# A nanobody against YggL, one mutant at a time

The target was the 50S ribosome-binding protein YggL from Butyricimonas: MRKRLRKKLHKGEFQELGFSFEAVIKENVDDNGFDAWMNELGKLLNQMGLNMIGSVYSGVCGGTITRQQGRVTLKEWELLSAWLREHAQIFDQVTVGKLEDLWRDD

The starting nanobody, numbered sequentially along its chain, was: QVQLQESGGGLVQAGGSLRLSCAASGRTISKYSMGWFRQAPGKEREFVAAVSAITGRTYNADSVKGRFTISRDNAKNTVSLQMNSLKPEDTAVYYCAAGKIPFGNFGKRGYWGQGTQVTVSS

Folding the sequences together gives this model.
């Protein structure tokens, strides 16, 4: 398969792996508490060379953790999953999705 | 690939209701977050509602909260948007989308339908 087609199809060297999470913010958590948590996650992601696309709706925080181009590794997923569970004091629930292809469902 | 086809758009008077449907083919939608977006002439496409693949929770933009309800039917491989108490401001082309990002920030990583026109007359 030619490189241009692999790029369009996000295959091979153009594969993007990542994962998502959702977390229900406790009713008693104010903006300062959530911002502090988000800043700590942001520092960790920056150190690992990872990015996040995320939003908050109706008291639920959701995010997708990616590498700008490429793969979140299984080891990185394991580390971030553990971090999310250990730093969940501001949440009633945290759900961490599987490591998956962000474009394809093979 | 996921292929998406919207239906159910049309002309309705203010205060009325419509139900949009989005049929998916190629893949089962149970592994995707599904969303509805809309774009009015001269405006950017905006998020309307979504249902998460990882939790099943539903989310609505503030502008439609309490009026619109997204629902998913995995057996029929469809997602729907029930739109009640429609206002002229809801006039737009409505797009169905599928992606692996939990909220409606699918961007270029999403699969998009062709859109269906909703027109709300005063």
């Amino acid at each position: 398969m030619r490189k241009r087609l692999r790029k369009k199809l996000h295959k091979g060297e153009f594969q993007e792996l990542g994962f998502s999470f959702e977390a229900v913010i406790k009713e008693n958590v104010d903006d300062n508490g959530f911002d502090a948590w988000m800043n700590e996650l942001g520092k960790l992601l920056n150190q690992m060379g990872l990015n996040m696309i995320g939003s908050v709706y109706s008291g639920v925080c959701g995010g997708t953790i990616t590498r700008q181009q490429g793969r979140v590794t299984l080891k990185e997923w394991e580390l971030l999953s553990a971090w999310l569970r250990e730093h969940a004091q501001i949440f009633d629930q945290v759900t961490v999705g599987k490591l998956e292809d962000l474009w394809r469902d093979d | 690939q996921v292929q998406l086809q919207e239906s159910g758009g049309g002309l309705v008077q203010a205060g009325g209701s419509l139900r949009l449907s989005c049929a998916a083919s190629g893949r089962t939608i149970s592994k995707y977050s599904m969303g509805w977006f809309r774009q009015a002439p001269g405006k950017e496409r905006e998020f309307v509602a979504a249902v998460s693949a990882i939790t099943g929770r539903t989310y609505n933009a503030d502008s439609v909260k309490g009026r619109f309800t997204i629902s998913r039917d995995n057996a029929k491989n469809t997602v729907s948007l029930q739109m009640n108490s429609l206002k002229p401001e809801d006039t737009a082309v409505y797009y169905c989308a599928a992606g692996k990002i939990p909220f409606g920030n699918f961007g270029k990583r999403g699969y998009w339908g062709q859109g269906t026109q909703v027109t709300v007359s005063s």

All structures and binding effects described here were computed, and none was measured in a laboratory.

## 1. Tyr59→Met

The binder's Tyr59, in CDR2, hydrogen-bonded to the target's Glu22 and lay against its Tyr57 and Val60. Introduced into this binder, Tyr59→Met was predicted to be a neutral change. Methionine kept the hydrophobic contacts but gave up the hydrogen bond, while the binder's Arg57 formed a salt bridge with Glu22, perhaps compensating. The starting sequence remained the working design.

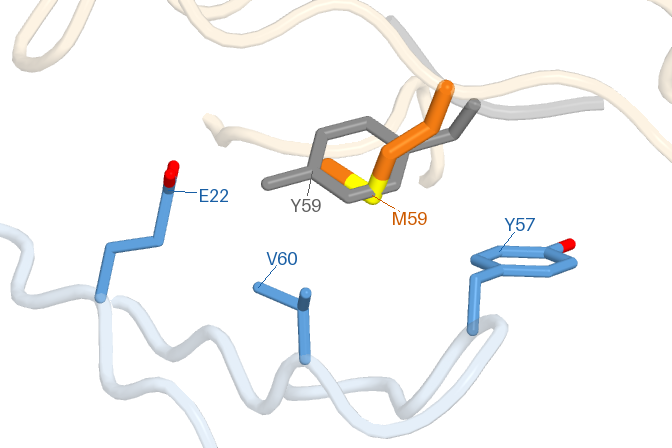
Tyr59→Met beside target Glu22, Tyr57 and Val60, with the old side chain gray, the new one orange and target residues blue. In every panel, a dashed line is a polar contact in that particular model; a bond that most other predictions lack is treated as absent in the text.

## 2. Ser52→Gly

Ser52, also in the binder's CDR2, hydrogen-bonded to target Glu22. The Ser52→Gly mutant was expected to bind far less tightly than the working design. No reliable pose emerged. Removing the side chain may have left a gap beside Glu22 or made the loop too flexible.

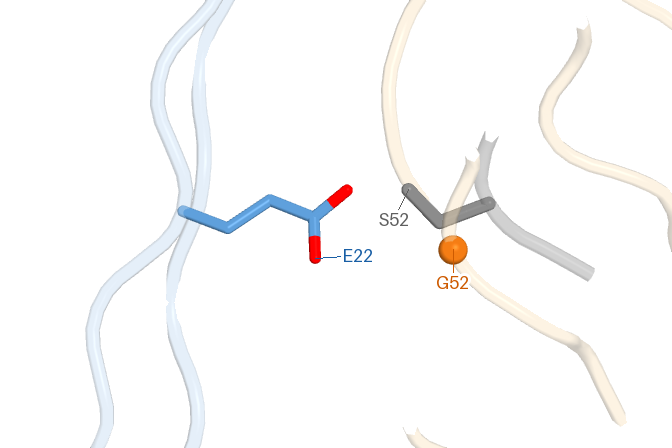
Ser52→Gly near target Glu22.

## 3. Ser52→Phe, Tyr59→Asp and Phe103→Leu

The binder's Ser52 and Tyr59 both hydrogen-bonded to target Glu22, while its CDR3 residue Phe103 covered the target's Ser55, Tyr57 and Val60 through Gly62. With all three replaced, predicted binding was much weaker. The complex could not be modelled with confidence. A bulky ring or an added negative charge near Glu22 could have been responsible, but no replacement was isolated.

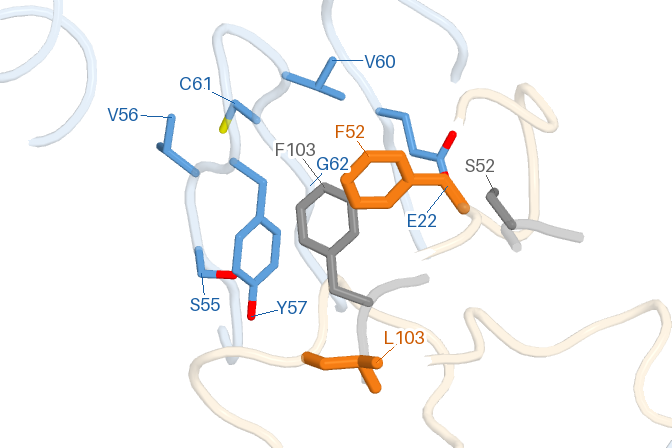
Phe103→Leu and Ser52→Phe amid target Glu22, Ser55, Tyr57 and Val60.

## 4. Tyr59→Glu

This replacement put an acid where the binder's tyrosine met target Glu22, Tyr57 and Val60. Tyr59→Glu was a predicted setback for binding, and its pose was uncertain. Since methionine had been tolerated, losing the tyrosine's hydrogen bond was an unlikely explanation. More probably, a carboxylate suited neither the hydrophobic patch nor the nearby negative charge of Glu22.

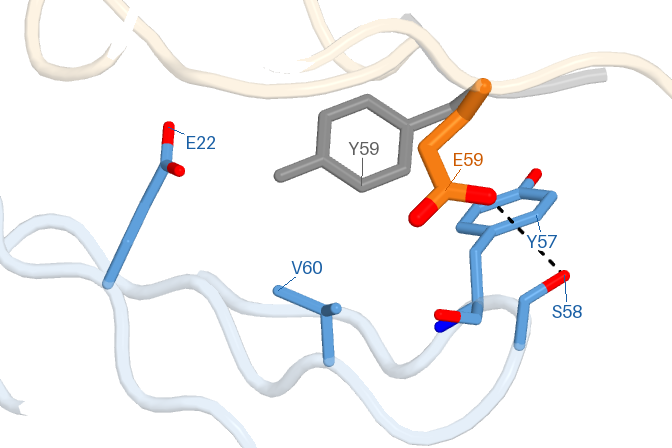
Tyr59→Glu beside target Glu22, Tyr57 and Val60.

## 5. Lys31→Arg and Ile54→Leu

The binder's Lys31, in CDR1, only grazed target Asp105, and its Ile54, in CDR2, rested on the target strand from Ser20 to Glu22. This mutant was expected to bind far more tightly and became the working design.

Leu54 kept the strand contacts and also reached target Thr95, whereas Arg31 made no lasting contact. At the target's Trp103, binder Lys108 gained packing and binder Tyr111 lost a hydrogen bond. Leucine, which branches farther from the backbone than isoleucine, may have fitted the strands better, though neither replacement was tested alone.

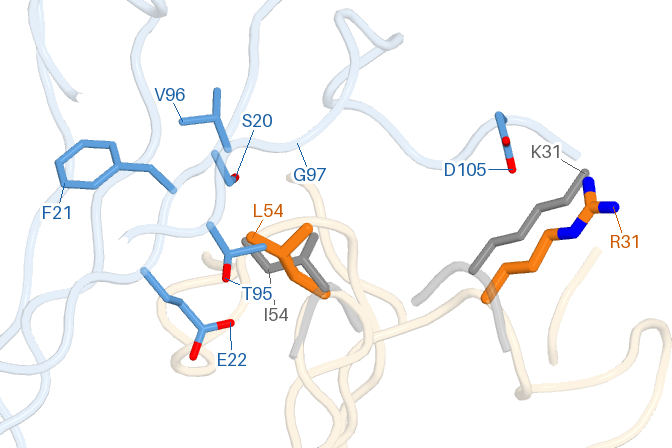
Ile54→Leu and Lys31→Arg with target Ser20, Phe21, Glu22, Thr95 and Asp105.

## 6. Ser52→Leu, Tyr59→Met and Phe103→Pro

The binder's Ser52 and Tyr59 still hydrogen-bonded to target Glu22, and its Phe103 spread across Glu22 and the patch around Tyr57 and Val60. Predicted binding was tighter with the three replacements, and all were carried into the working design.

Leu52 leaned on Glu22, Met59 touched target Tyr57, Val60 and Cys61, and Pro103 merely brushed target Ser55. The backbone of binder Ala53 and Leu54 now hydrogen-bonded to Glu22, plausibly making up for the lost side-chain bonds. Proline may also have stiffened CDR3, but the gain belonged to the combination.

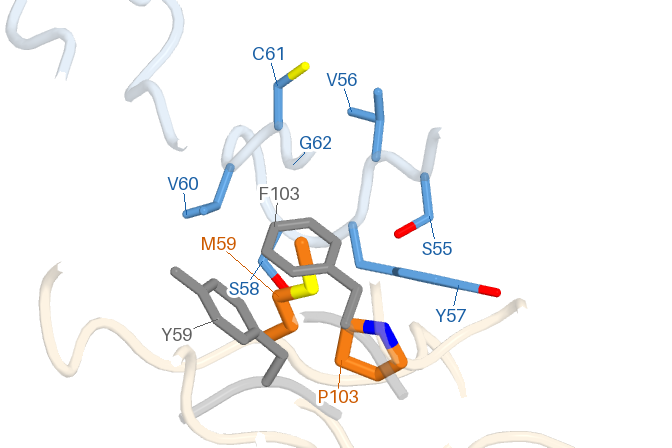
Phe103→Pro and Tyr59→Met against target Ser55, Tyr57, Val60 and Cys61.

## 7. Leu54→His, Gly104→Gln and Arg109→Lys

The binder's Leu54 lay over target Ser20 through Glu22 and Gly97. In CDR3, Gly104 skimmed target Ser55 and Tyr57, and Arg109 paired with target Glu16 and rested on Trp103. Together, these replacements were a large predicted setback.

His54 lost the contacts with Ser20, Phe21 and Gly97, although it touched target Thr95. Gln104 settled against Ser55 and Tyr57, and Lys109 kept the salt bridge. A polar ring may have covered the strands less well than leucine, but the cause was not isolated.

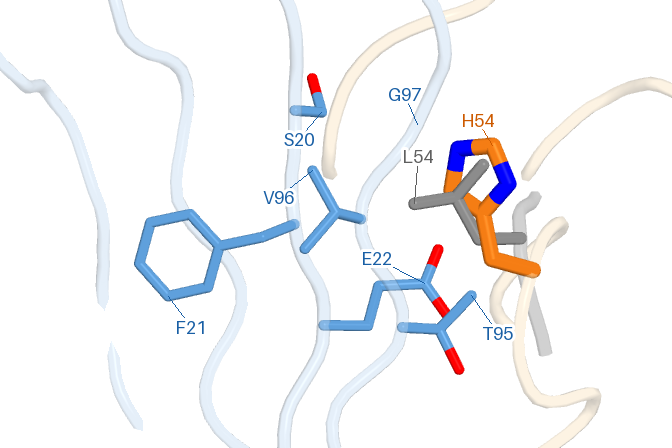
Leu54→His over target Ser20, Phe21, Glu22, Thr95 and Gly97.

## 8. Lys108→Gly

Lys108, in the binder's CDR3, by now made only glancing contact with target Trp103. The Lys108→Gly mutant was expected to bind far less tightly than the working design. Glycine made similarly faint contact, so the interface did not explain the result. The loop may have needed a side chain here to hold its shape.

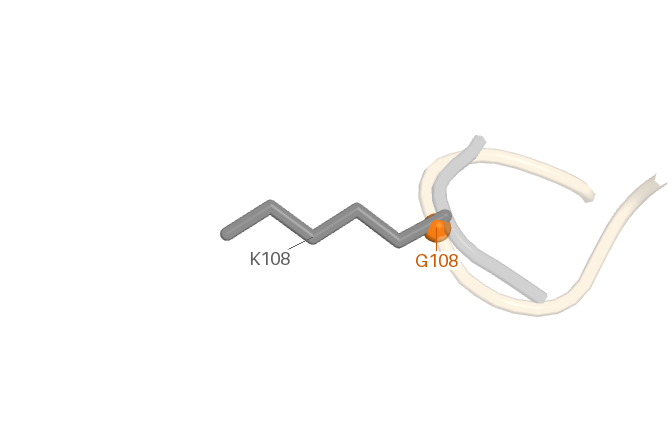
Lys108→Gly, with no target residue close enough to be drawn.

## 9. Ile101→Gly

The binder's Ile101, in CDR3, sat against target Thr64. With glycine in its place, predicted binding was tighter, and this mutant became the working design.

Gly101 hardly touched the target, but binder Met59 and Pro103 now packed against target Ser55, and binder Arg57 against target Val60. Some CDR2 contacts, with target Ser20, Gln93 and Thr95, were lost. Removing the branched side chain may have let CDR3 settle more comfortably onto the target's strands.

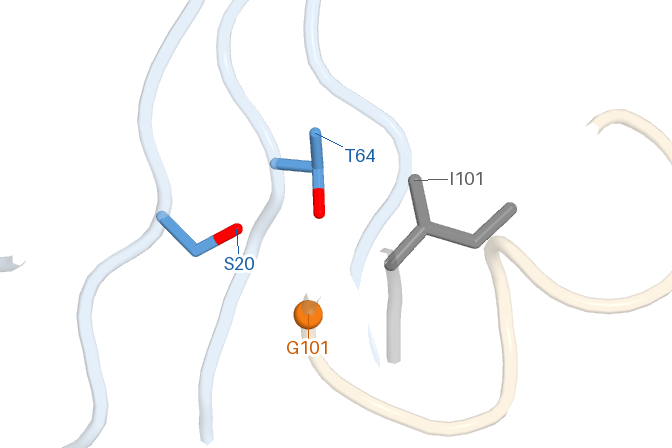
Ile101→Gly near target Ser20 and Thr64.

## 10. Pro103→Gln

The binder's Pro103 rested on target Ser55. Introduced into this binder, Pro103→Gln was predicted to be a severe setback, and no dependable pose was found. Glutamine removed proline's backbone constraint and brought a flexible polar group to a patch that had accommodated nonpolar rings. Either effect could have unsettled the loop.

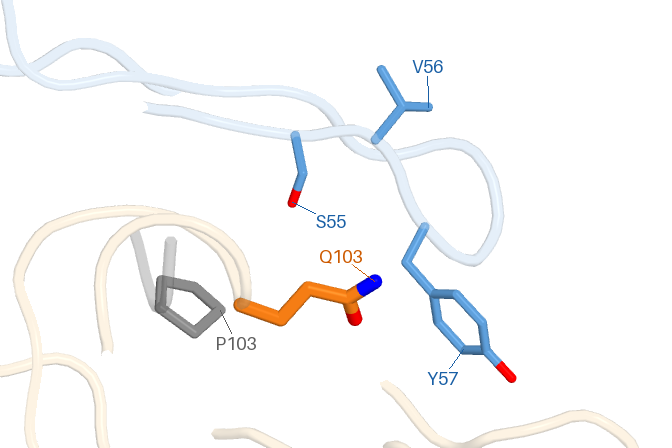
Pro103→Gln beside target Ser55, Val56 and Tyr57.

## 11. Gly101→Ile and Pro102→His

In the binder's CDR3, Gly101 lightly touched target Ser20 and Thr64, and Pro102 lay on target Gly62 and Gly63. This mutant was expected to bind much less tightly than the working design.

Ile101 regained its packing on Thr64, and His102 hydrogen-bonded to target Ser55, Gly62 and Thr64. However, binder Pro103 and Gly104 lost their hold on Ser55. Restoring isoleucine undid an earlier gain, and histidine may have disturbed the turn further despite its new hydrogen bonds.

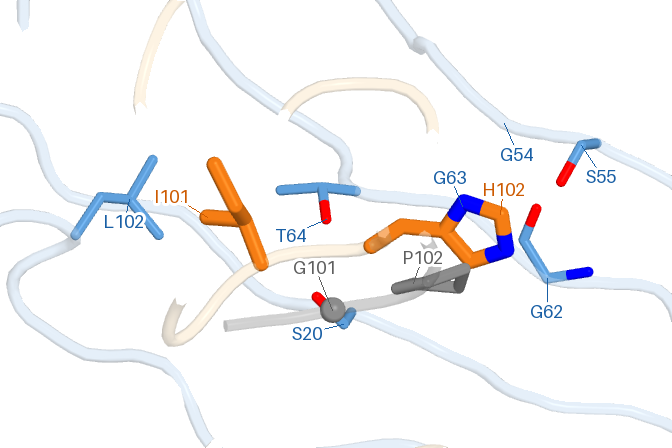
Pro102→His and Gly101→Ile among target Ser55, Gly62, Gly63 and Thr64.

## 12. Leu52→Arg, Met59→Val and Lys100→Tyr

The binder's Leu52 touched target Glu22, and its Met59 spanned target Ser55, Tyr57, Val60 and Cys61. Lys100, in CDR3, formed a salt bridge with target Asp105 and hydrogen bonds to the backbone of Asp101 and Arg104. With all three replaced, predicted binding was far weaker, and there was no trustworthy pose. Crowding at position 52, shorter reach at 59 and lost charge at 100 were all possible causes.

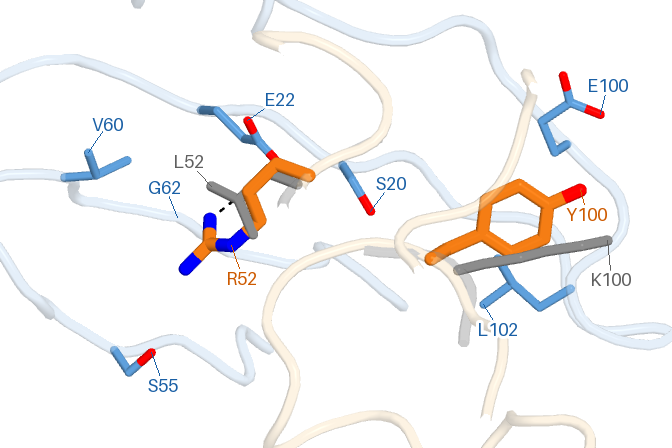
Lys100→Tyr and Leu52→Arg with target Glu22, Glu100 and Leu102.

## 13. Lys100→Arg, Gly101→Leu and Lys108→Arg

The binder's Lys100 gripped the target's acidic tail, its Gly101 skirted target Ser20 and Thr64, and its Lys108 grazed target Ile53 and Trp103. These replacements were predicted to be a major setback.

Arg100 kept the backbone hydrogen bonds but paired with target Glu100 instead of Asp105, and Arg108 had no stable contact. Leu101 pressed on Thr64, while binder Pro103 lost its packing on target Ser55, as it had with isoleucine at 101. Bulk at that position was therefore a suspect, though an unproven one.

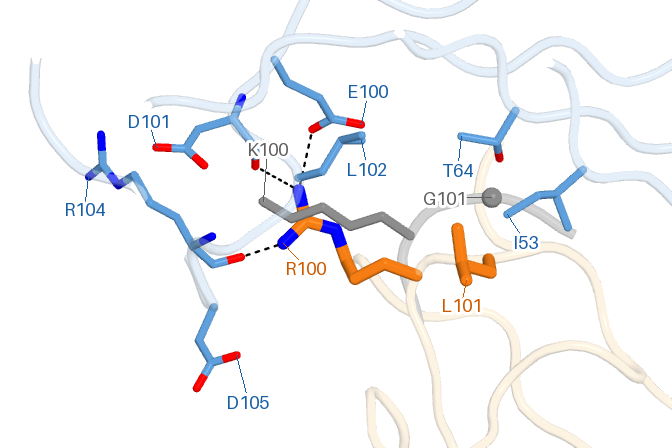
Lys100→Arg and Gly101→Leu near target Thr64, Glu100, Asp101, Arg104 and Asp105.

## 14. Leu52→Ile, Pro103→Ile and Gly104→Arg

The binder's Leu52 leaned on target Glu22, while Pro103 touched target Ser55 and Gly104 hydrogen-bonded to it through the backbone. This mutant was expected to bind far less tightly than the working design.

Both isoleucines made only marginal contact, while Arg104 lay on Ser55 and bonded to the backbone of target Gly54. The backbone hydrogen bonds from binder Ala53 and Leu54 to Glu22 disappeared. Altered branching at 52 may have displaced CDR2, though the CDR3 replacements could also have contributed.

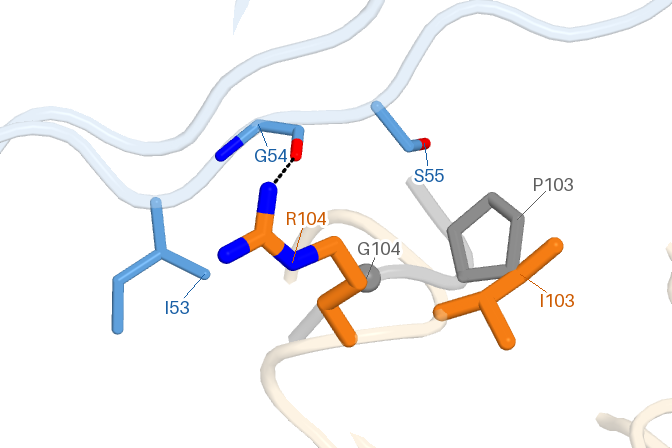
Gly104→Arg and Pro103→Ile beside target Ile53, Gly54 and Ser55.

## 15. Tyr111→Ala

Tyr111, at the end of the binder's CDR3, only brushed target Trp103 and Asp105. With alanine there, predicted binding was weaker. Ala111 made no steady contact and the pose shifted: binder Met59 left target Ser55 and Cys61, and binder Asn60 lost its hydrogen bond to target Ser58. The tyrosine may have helped indirectly by supporting CDR3.

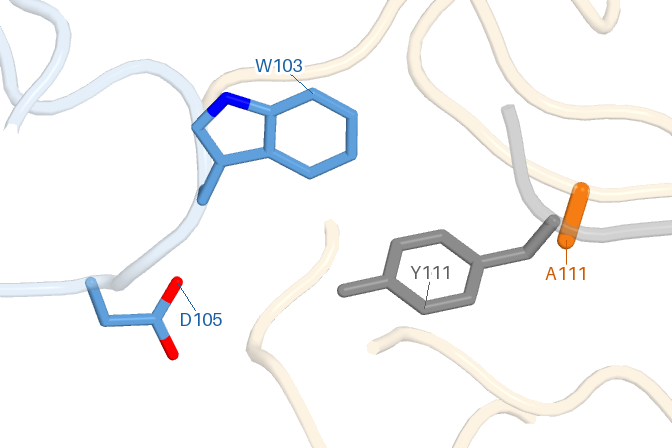
Tyr111→Ala near target Trp103 and Asp105.

## 16. Leu52→Lys

The binder's Leu52 packed against target Glu22. Introduced into this binder, Leu52→Lys was a large predicted setback, leaving no credible pose. Although lysine could in principle pair with glutamate, the site probably lacked the room or solvent access for a long, charged side chain.

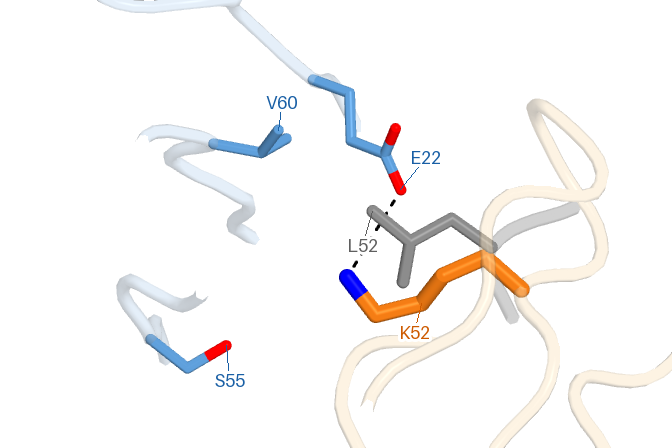
Leu52→Lys among target Glu22, Ser55 and Val60.

## What the target wanted from a binder

The best design came from mutant 9 and carried Lys31→Arg, Ser52→Leu, Ile54→Leu, Tyr59→Met, Ile101→Gly and Phe103→Pro. It was predicted to bind far more tightly than the starting nanobody, with a confidently modelled interface.

Its sequence was: QVQLQESGGGLVQAGGSLRLSCAASGRTISRYSMGWFRQAPGKEREFVAAVLALTGRTMNADSVKGRFTISRDNAKNTVSLQMNSLKPEDTAVYYCAAGKGPPGNFGKRGYWGQGTQVTVSS

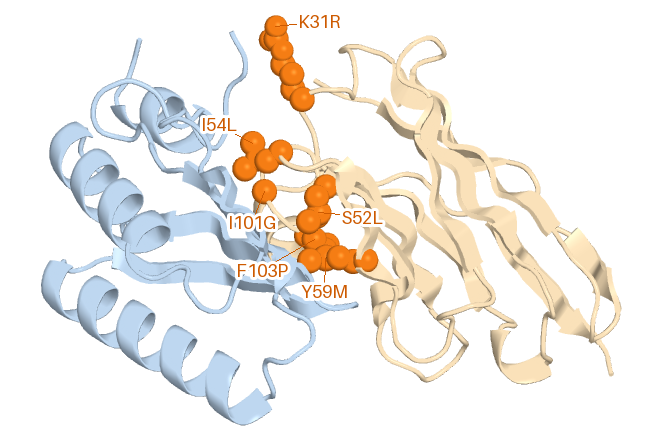
The whole final complex, with the target pale blue, the binder pale orange and the side chains that differ from the start as orange spheres.

Around target Glu22, the predictions favored CDR2 hydrogen bonds from binder positions 53 to 55, flanked by leucines at 52 and 54, although both leucines arrived alongside other replacements. The target's Tyr57 and Val60 patch suited a sizeable uncharged side chain at binder position 59, such as methionine, with framework Phe47 also resting on Tyr57.

Across target Ser55 and Gly62 to Thr64, the predictions favored a compact CDR3 turn of Gly101, Pro102, Pro103 and Gly104. The best design also kept positive charges facing the target's acids, with Arg27 and Lys100 at Asp105 and Arg109 at Glu16.

The predictions argued against glycine or lysine at binder position 52, an acid at 59, bulk at 101 and glutamine at 103. They also disfavored trimming the binder's Lys108 or Tyr111, even though both scarcely touched the target.